# Fitting a nanobody to a helical face of ribosomal protein uS2c

A helical surface that mixes leucines and aromatic rings with lysines and carboxylates poses an awkward chemical problem: a binder must cover the greasy patches without stranding the charges beside them. The site here was such a surface, on small ribosomal subunit protein uS2c (rps2) from Bigelowiella natans. All structures and binding effects below were computed, and only experiments could confirm them.

Target: MNFELKNFNTIRINKNQTILIKTTNLENSSKEDTYQFILKMLKAGVHFGHKIKKWNPKMSPFIYQKLQGIHIIDIIQSYTYLKKACKLVYSKSLTDNYNTFLFVGTKKQSPIPNSIFYHASRCNSFYINNKWLSGMLTNWENTTRSINTLKYLKVYQKTNMFSKLSMKTHSIIDKKKNRLEKYFGGIQNMTSLPSTVILVGQHNEITASKECRKLGINNITILDTDCNPEFVDLFIPANDDSSSSLNLILGELQVAINIGRQKFCENLKTWKNSSSILKQI

Starting nanobody: EVQLVESGGGLVQPGGSLRLSCAASGFTFSDNYMAWYRQAPGKGRELVAGIYSDDSTSYADSVKGRFTISRDNAKNTLYLQMNSLRPEDTAVYYCARDDYTWGSYRYEDHWGQGTLVTVSS

Predicted complex (target, then binder):
């Protein structure tokens, strides 16, 4: 019974959280729906790669043709890999553990940091969108200490003792708190390592990729024509420069995560009712 | 049509071992999330272990280090090796498959009938 899936535009999980789900029209579950989604990907510019000279030859299997000095990514492969990635993140979201997903994208002067923040926030997931510090995952104990320091300073700045400190001390503490917020704000509520990391902008996130590999954490990456597919576990060959391309791809991952979490919540309700019946047996 | 049939349950003493099997048919086994759930008397059903399409695994905290999920794609069979069993592990164990249809945003799950595991001295 899948009655609740027909209402995908907004999901309220609990408390004051509201989740906006970006949906495809579910009433059209045919090969026409596949064609329309591919048209949507084309309109978003998912298939526009980088200039031919900047390509990585290892991306050759995913390039369809050259056009006007740039490589055109094979949109059918983009669709296939996106489908696979969405199915995977859905299955990994069948849990009440919100530490599962970490979105990473820090490339300055690009749509990546904002798109990462927007989509991670909308599926109750964590993000790093300013700068990846070496050891953020591989040195998790140190990362946890930094998170705890950030939380402490936020509380301390509201105390009467803080208000009595010199202006110089005030400035030093404020600078430390702001730096910690900049780097750790997106993960300050994480209590354990993620099982899955979603990366955008491989060249800026090489350290994050290496940390995931060392820890055995799944790495899903959007790979443009200048990227190396050998460094990732699952990838989506796609344009990583345009806001419309990123928002379409991350939006589909966001929706898949939210549906899986909703499914798990519905299962918990059903299982509680069955438990009450089983007590009588 | 999708069918899941569990076997291998039984009575075992604390500290003992059992291996549960789930024979599956009617779908592409290797492309799916498969999981073991359990339901103890008077309690809700809970996730025990899962295996994803990329062969990564997950475990409930209560069973980490004691239970191992695996599958044999050639035989379309899911396994749960249960070691160092405790009385708290007494439950009906269910094999489950969950499939997500991307594009239509629909999901479908399938459950076996369950196999009883009893751990008592």
């Amino acid at each position: 019974m899948n009655f609740e899936l027909k209402n995908f535009n907004t999901i309220r999980i609990n408390k004051n959280q509201t989740i906006l789900i970006k949906t495809t029209n579910l009433e059209n579950s045919s090969k026409e729906d596949t064609y329309q989604f591919i048209l949507k990907m084309l309109k978003a510019g998912v298939h526009f790669g980088h200039k031919i000279k900047k390509w990585n030859p290892k991306m050759s299997p995913f390039i369809y043709q050259k056009l006007q000095g740039i490589h055109i990514i094979d949109i059918i492969q983009s669709y296939t890999y996106l489908k696979k990635a969405c199915k995977l993140v859905y299955s990994k979201s069948l849990t009440d553990n919100y530490n599962t997903f970490l979105f990473v994208g820090t490339k300055k002067q690009s749509p990546i940091p904002n798109s990462i923040f927007y989509h991670a926030s909308r599926c109750n997931s964590f993000y790093i969108n300013n700068k990846w510090l070496s050891g953020m995952l591989t040195n998790w104990e140190n990362t946890t200490r930094s998170i705890n320091t950030l939380k402490y300073l936020k509380v301390y700045q509201k105390t009467n003792m803080f208000s009595k400190l010199s202006m110089k001390t005030h400035s030093i503490i404020d600078k430390k708190k702001n730096r910690l917020e900049k780097y750790f704000g997106g993960i300050q509520n994480m209590t354990s390592l993620p099982s899955t990391v979603i990366l955008v902008g491989q060249h800026n996130e090489i350290t994050a990729s290496k940390e995931c590999r060392k820890l055995g954490i799944n790495n899903i990456t959007i790979l443009d024509t200048d990227c190396n597919p050998e460094f990732v576990d699952l990838f989506i060959p796609a344009n990583d420069d345009s806001s419309s391309s990123l928002n379409l791809i991350l939006g589909e991952l966001q929706v898949a995560i939210n549906i899986g979490r909703q499914k798990f919540c519905e299962n918990l309700k059903t299982w509680k009712n069955s438990s009450s019946i089983l007590k009588q047996i | 049509e999708v069918q899941l049939v569990e076997s291998g349950g039984g009575l075992v003493q604390p500290g003992g071992s059992l291996r549960l099997s789930c024979a599956a048919s009617g779908f592409t086994f290797s492309d799916n999330y498969m999981a073991w759930y359990r339901q103890a008397p008077g309690k809700g059903r809970e996730l025990v272990a899962g295996i994803y399409s990329d062969d990564s695994t997950s475990y409930a905290d209560s069973v980490k280090g004691r239970f191992t999920i695996s599958r044999d794609n050639a035989k379309n069979t899911l396994y749960l090796q249960m070691n160092s069993l405790r009385p708290e592990d007494t439950a009906v164990y269910y094999c489950a498959r969950d499939d997500y249809t991307w594009g239509s945003y629909r999901y479908e799950d399938h459950w076996g009938q369950g196999t009883l595991v009893t751990v008592s001295s």

Initially, the binder's CDR3 laid Y100, W102, Y105 and Y107 against the target's helices. CDR1 and CDR2 met the stretch from target L88 to L94, and the framework leaned on target W271. Every round started from the best design so far.

## Round 1: S53P + E108T

Binder S53, in CDR2, grazed target L88, while E108 in CDR3 had no stable partner. With both replaced, the modelled interface deteriorated slightly, so the starting design stayed.

Proline only brushed target L88 and S91, and the framework lost its contacts with target S275 and L278. The rigid ring may have constrained CDR2 for little return.

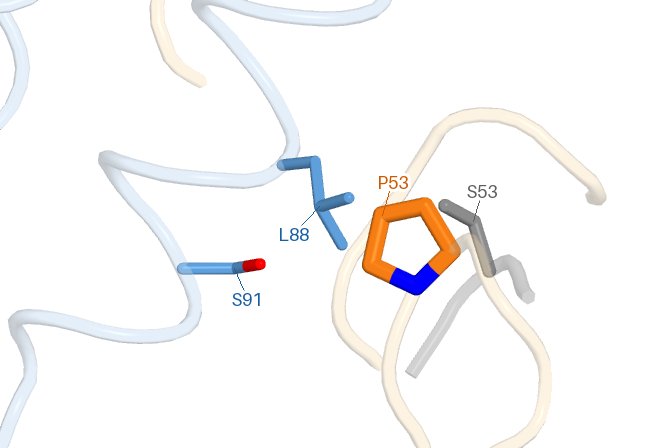
S53P beside target L88 and S91, with the old side chain gray, the new one orange and target residues blue. Each close-up shows one of several predicted models, with close polar atoms joined by dashes; some don't hold up in repeat predictions, and the text doesn't count them.

## Round 2: F27S + E108T

Neither F27 in CDR1 nor E108 in CDR3 held on to the target. The modelled interface came out about the same, and the pair was dropped.

Neither new residue found a partner. The nanobody shifted, losing contacts that included binder D99's salt bridge to target K87, apparently at little net cost.

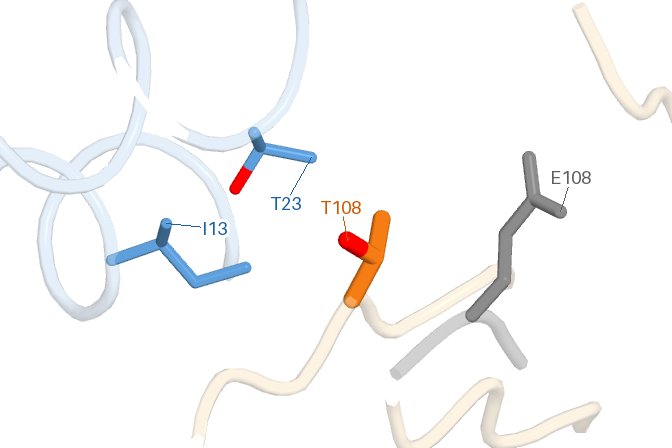
E108T with target I13 and T23.

## Round 3: T101K + R106E + E108T

These replacements altered charge at three CDR3 positions that lacked lasting target contacts. They left the modelled interface essentially unchanged and were not kept.

All three positions remained unengaged. In a shifted pose, binder D54 paired with target K92 while a framework hydrogen bond to target S275 disappeared, perhaps an even trade.

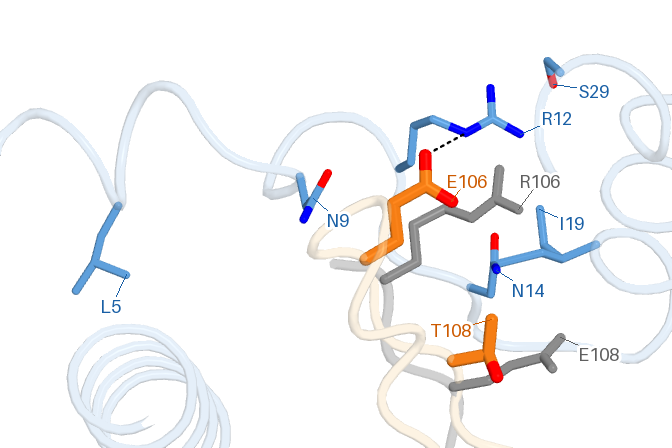
R106E + E108T with target residues including N9, R12 and N14.

## Round 4: T101E + E108T

Binder T101 and E108, both without steady partners, exchanged residue types. The modelled interface improved slightly, making this the best design so far.

Neither new side chain engaged the target, so the contacts did not explain the gain.

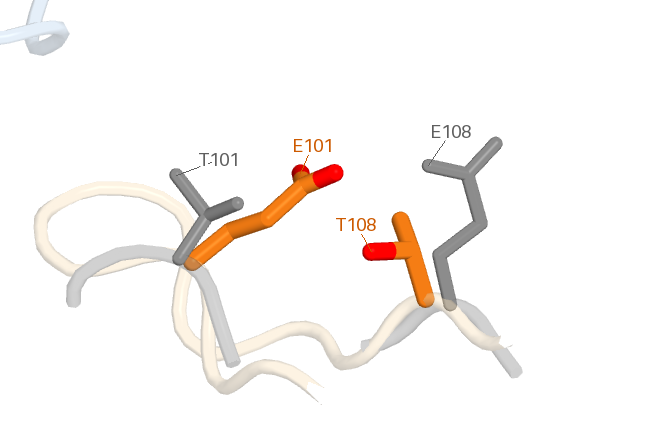
T101E + E108T, with no target residue near enough to draw.

## Round 5: R97A + E101T

Binder R97, at the base of CDR3, became alanine, and E101 returned to threonine; neither had a regular target contact. This time the modelled interface deteriorated, and both replacements were discarded.

The new residues made no steady contacts, but the pose moved, separating binder D99 from target K87 and binder Y100 from target C86. R97 may have supported the loop's shape, although its effect was not isolated.

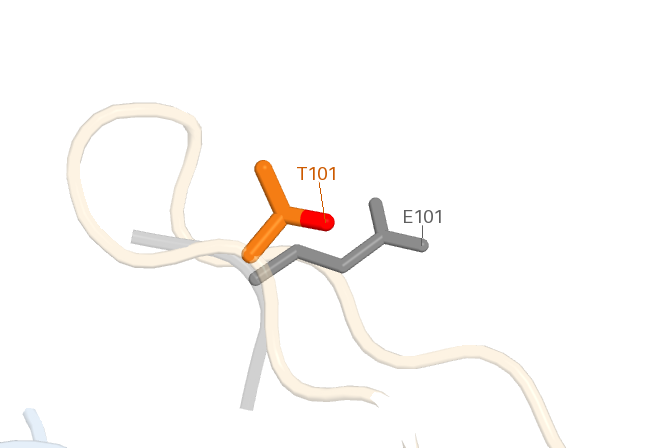
E101T, with no target residue within drawing distance.

## Round 6: S53N + S58R

Of these CDR2 serines, S53 skimmed target L88 and S58 had no partner. The modelled interface improved, and both replacements were carried forward.

N53 hydrogen-bonded to the backbone of target K84 and rested against K84 and L88. R58 lay against target T95 and bonded to its backbone. As the pose adjusted, binder Y33 and Y52 also reached T95, though binder D98 lost its salt bridge to target K263. The longer polar side chains probably spanned gaps that serine could not.

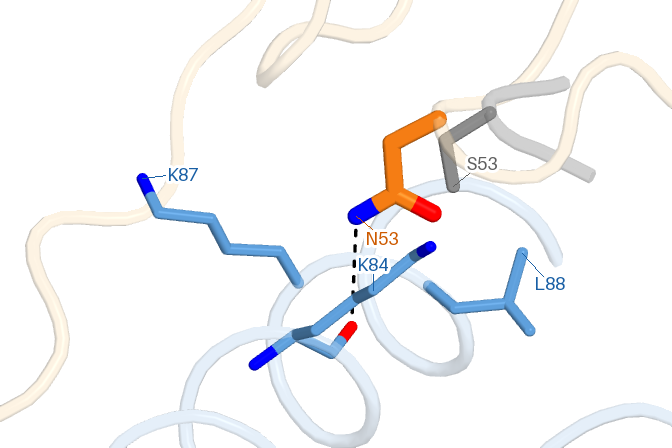
S53N with target K84, K87 and L88.

## Round 7: S30D + R58H + D99E + G103L

Binder S30 and G103 had no steady contacts, R58 held target T95, and binder D99 paired with target K87. Overall, the modelled interface held level, and the set was not adopted.

L103 settled against target D33, F37 and Y79, while binder D30 stayed free. H58 still touched target T95 but without the hydrogen bond, and E99 only grazed target K87 and Y90. Added packing may have offset lost polar contacts, though a shifted pose complicated that reading.

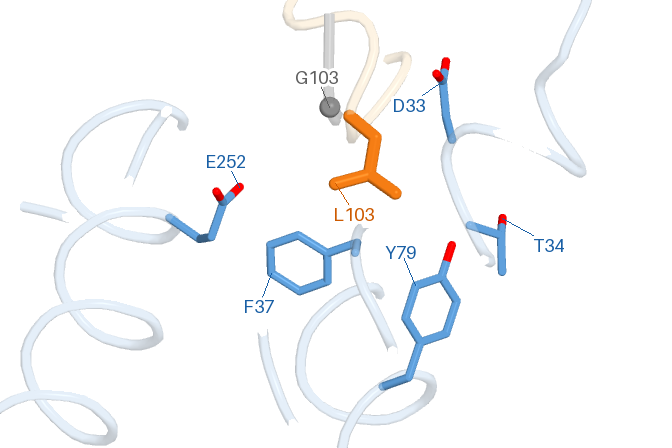
G103L with target residues including D33, F37 and Y79.

## Round 8: N53S + R58S + E101V

Binder N53 and R58, bonded to the target backbone at K84 and T95, reverted to serine, and the unengaged E101 became valine. The modelled interface deteriorated, so the round 6 design remained.

Both backbone bonds vanished, and V101 found no partner. New CDR2 links to target K92 and N218 evidently did not compensate. This supported the value of the N53 and R58 pair, although valine might have contributed to the loss.

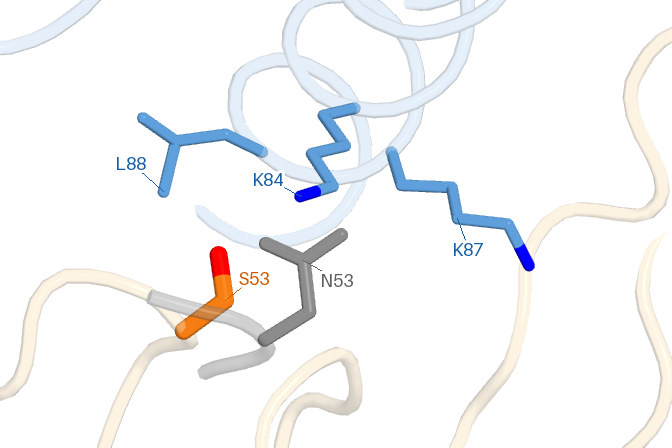
N53S with target K84, K87 and L88.

## Round 9: F27T + N53S + R58H

Binder F27 had no stable contact, N53 met target K84 and L88, and R58 met target T95. Replacing all three made the modelled interface deteriorate, and none was retained.

T27 stayed free, S53 made only glancing contacts, and H58 leaned on target T95. Both backbone bonds were again missing, a plausible cause. The altered pose also put binder D31 near target E27, where like charges could repel.

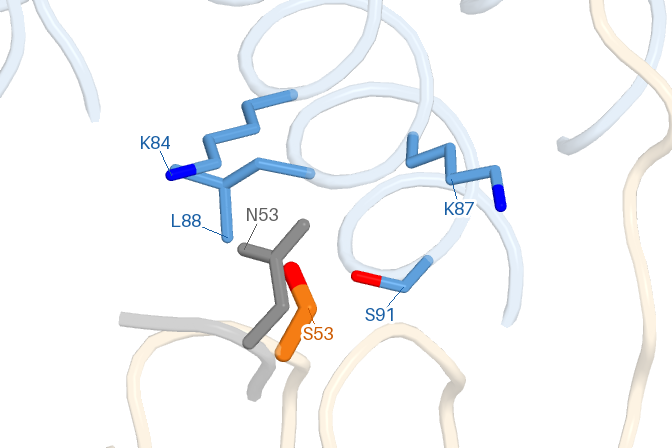
N53S with target K84, K87, L88 and S91.

## Round 10: G50A + G103L + S104R + Y105H

Binder G50, G103 and S104 lacked steady partners, whereas Y105 lay against target E252 and V255 and hydrogen-bonded to E252. A slight improvement in the modelled interface made this the best design so far.

L103 covered target D33, F37 and Y79, and R104 formed a salt bridge with that same aspartate. H105 preserved the E252 bond and V255 contact, while A50 brushed target T95. Binder N53 stopped packing against target K84, and R58 exchanged its backbone bond for a salt bridge to target D96. Wider CDR3 coverage probably helped, but no single replacement could be credited.

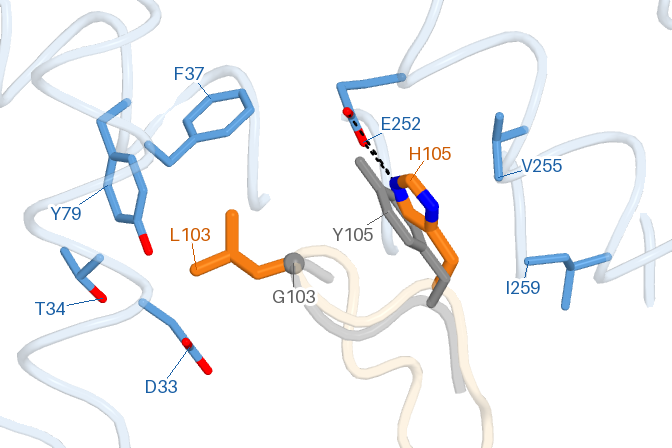
Y105H + G103L with target residues including D33, F37, Y79, E252 and V255.

## Round 11: D99S

This lone CDR3 replacement removed the carboxylate paired with target K87. The modelled interface hardly changed, and D99 was kept.

Serine had no lasting contact, while binder N53 moved from target K84 and L88 to K87 and S91. The salt bridge seemed dispensable, perhaps because water competes well for such charges or because N53 compensated.

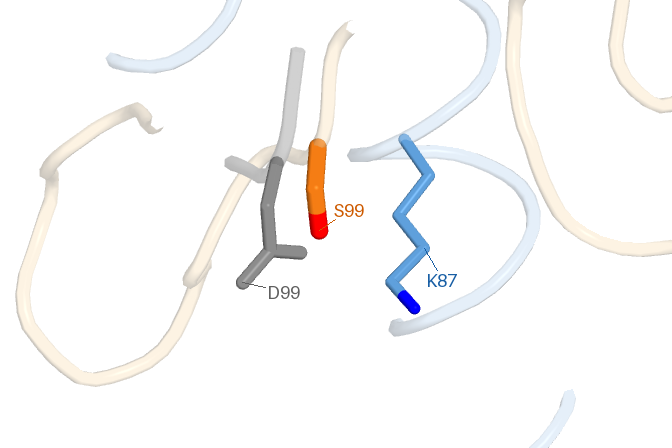
D99S with target K87.

## Round 12: S30D + R58H + R104T

Binder S30 was unengaged, while R58 and R104 formed salt bridges with target D96 and D33. The modelled interface neither improved nor deteriorated appreciably, so the round 10 design stood.

In a shifted pose, H58 rested on target T95, T104 skimmed target D33, and binder D30 remained free. Losing both bridges so cheaply suggested that neither was essential.

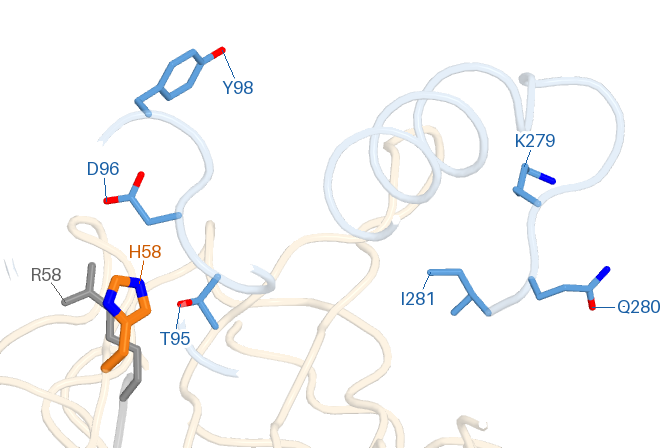
R58H with target residues including T95, D96 and Y98.

## Round 13: S30D + R58H + D99E

Alongside the partnerless binder S30, this round changed R58 and D99, which paired with target D96 and K87. The result was a comparable modelled interface, and the replacements were set aside.

H58 again met target T95, while binder D30 and E99 had no steady contacts. Binder N53 lost its bond to target K84, but the framework regained one to target S275, possibly balancing the losses.

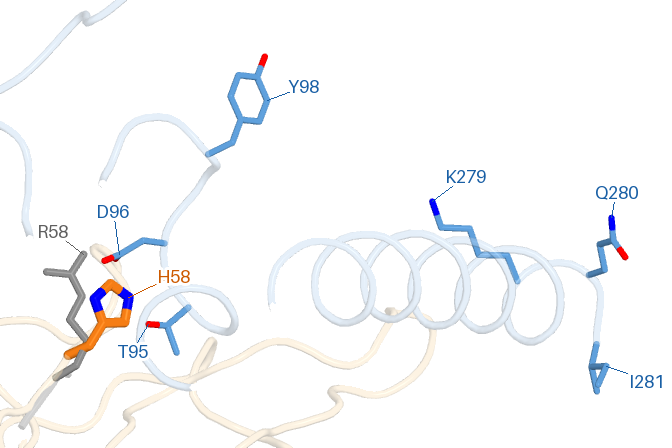
R58H near target T95, D96, Y98 and K279 to I281.

## Round 14: D54W + R106M

D54 in CDR2 sat against target L88, and R106 in CDR3 lightly touched target I259. The modelled interface deteriorated sharply, and the pair was rejected.

W54 met target K84 and M106 reached target I21. The nanobody moved, with its Y33, Y37 and Y52 losing target L94, W271 and K92, respectively. Tryptophan may have been too bulky for the earlier pose, although methionine could have shared responsibility.

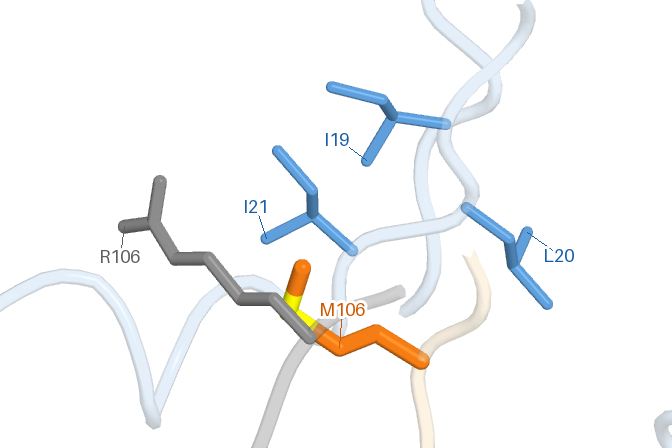
R106M with target I19, L20 and I21, the old binder superposed on the new pose.

## The resulting design: G50A + S53N + S58R + T101E + G103L + S104R + Y105H + E108T

The best design overall came from round 10 and included the replacements from rounds 4 and 6. Its modelled interface was confidently predicted and greatly improved over the start.

Final nanobody: EVQLVESGGGLVQPGGSLRLSCAASGFTFSDNYMAWYRQAPGKGRELVAAIYNDDSTRYADSVKGRFTISRDNAKNTLYLQMNSLRPEDTAVYYCARDDYEWLRHRYTDHWGQGTLVTVSS

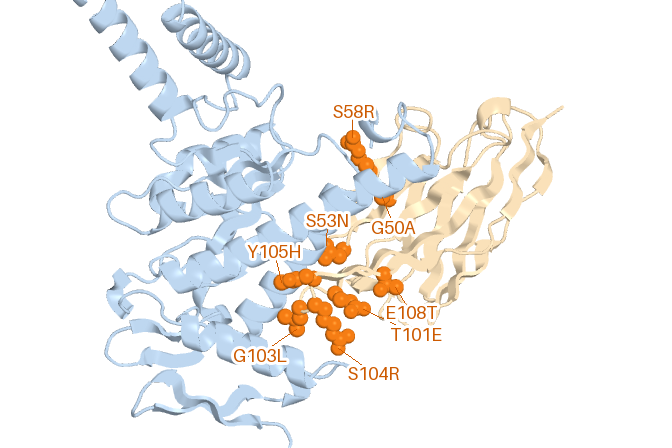
The final complex, with the target pale blue, the binder pale orange and side chains that differ from the start as orange spheres.

## What this target wants from a binder

The predictions favored an aromatic, nonpolar CDR3. Binder Y100 and Y107 lay against target Y90 and I259, while binder W102 and L103 covered target F37 and Y79. Binder Y33 and Y52 met the helix around target S91, and framework Y37, R45 and W111 met target W271. The aromatics among these were never replaced, so their importance was inferred from contacts.

Around that core, the predictions favored polar side chains with enough reach: asparagine at binder position 53 together with arginine at 58, where histidine also seemed tolerated. Either tyrosine or histidine at binder position 105 could hydrogen-bond to target E252. Salt bridges from binder positions 58, 99 and 104 appeared optional.

The changes to avoid were serine or proline at binder position 53, alanine at 97, and especially D54W + R106M, though each of these warnings came from combined replacements.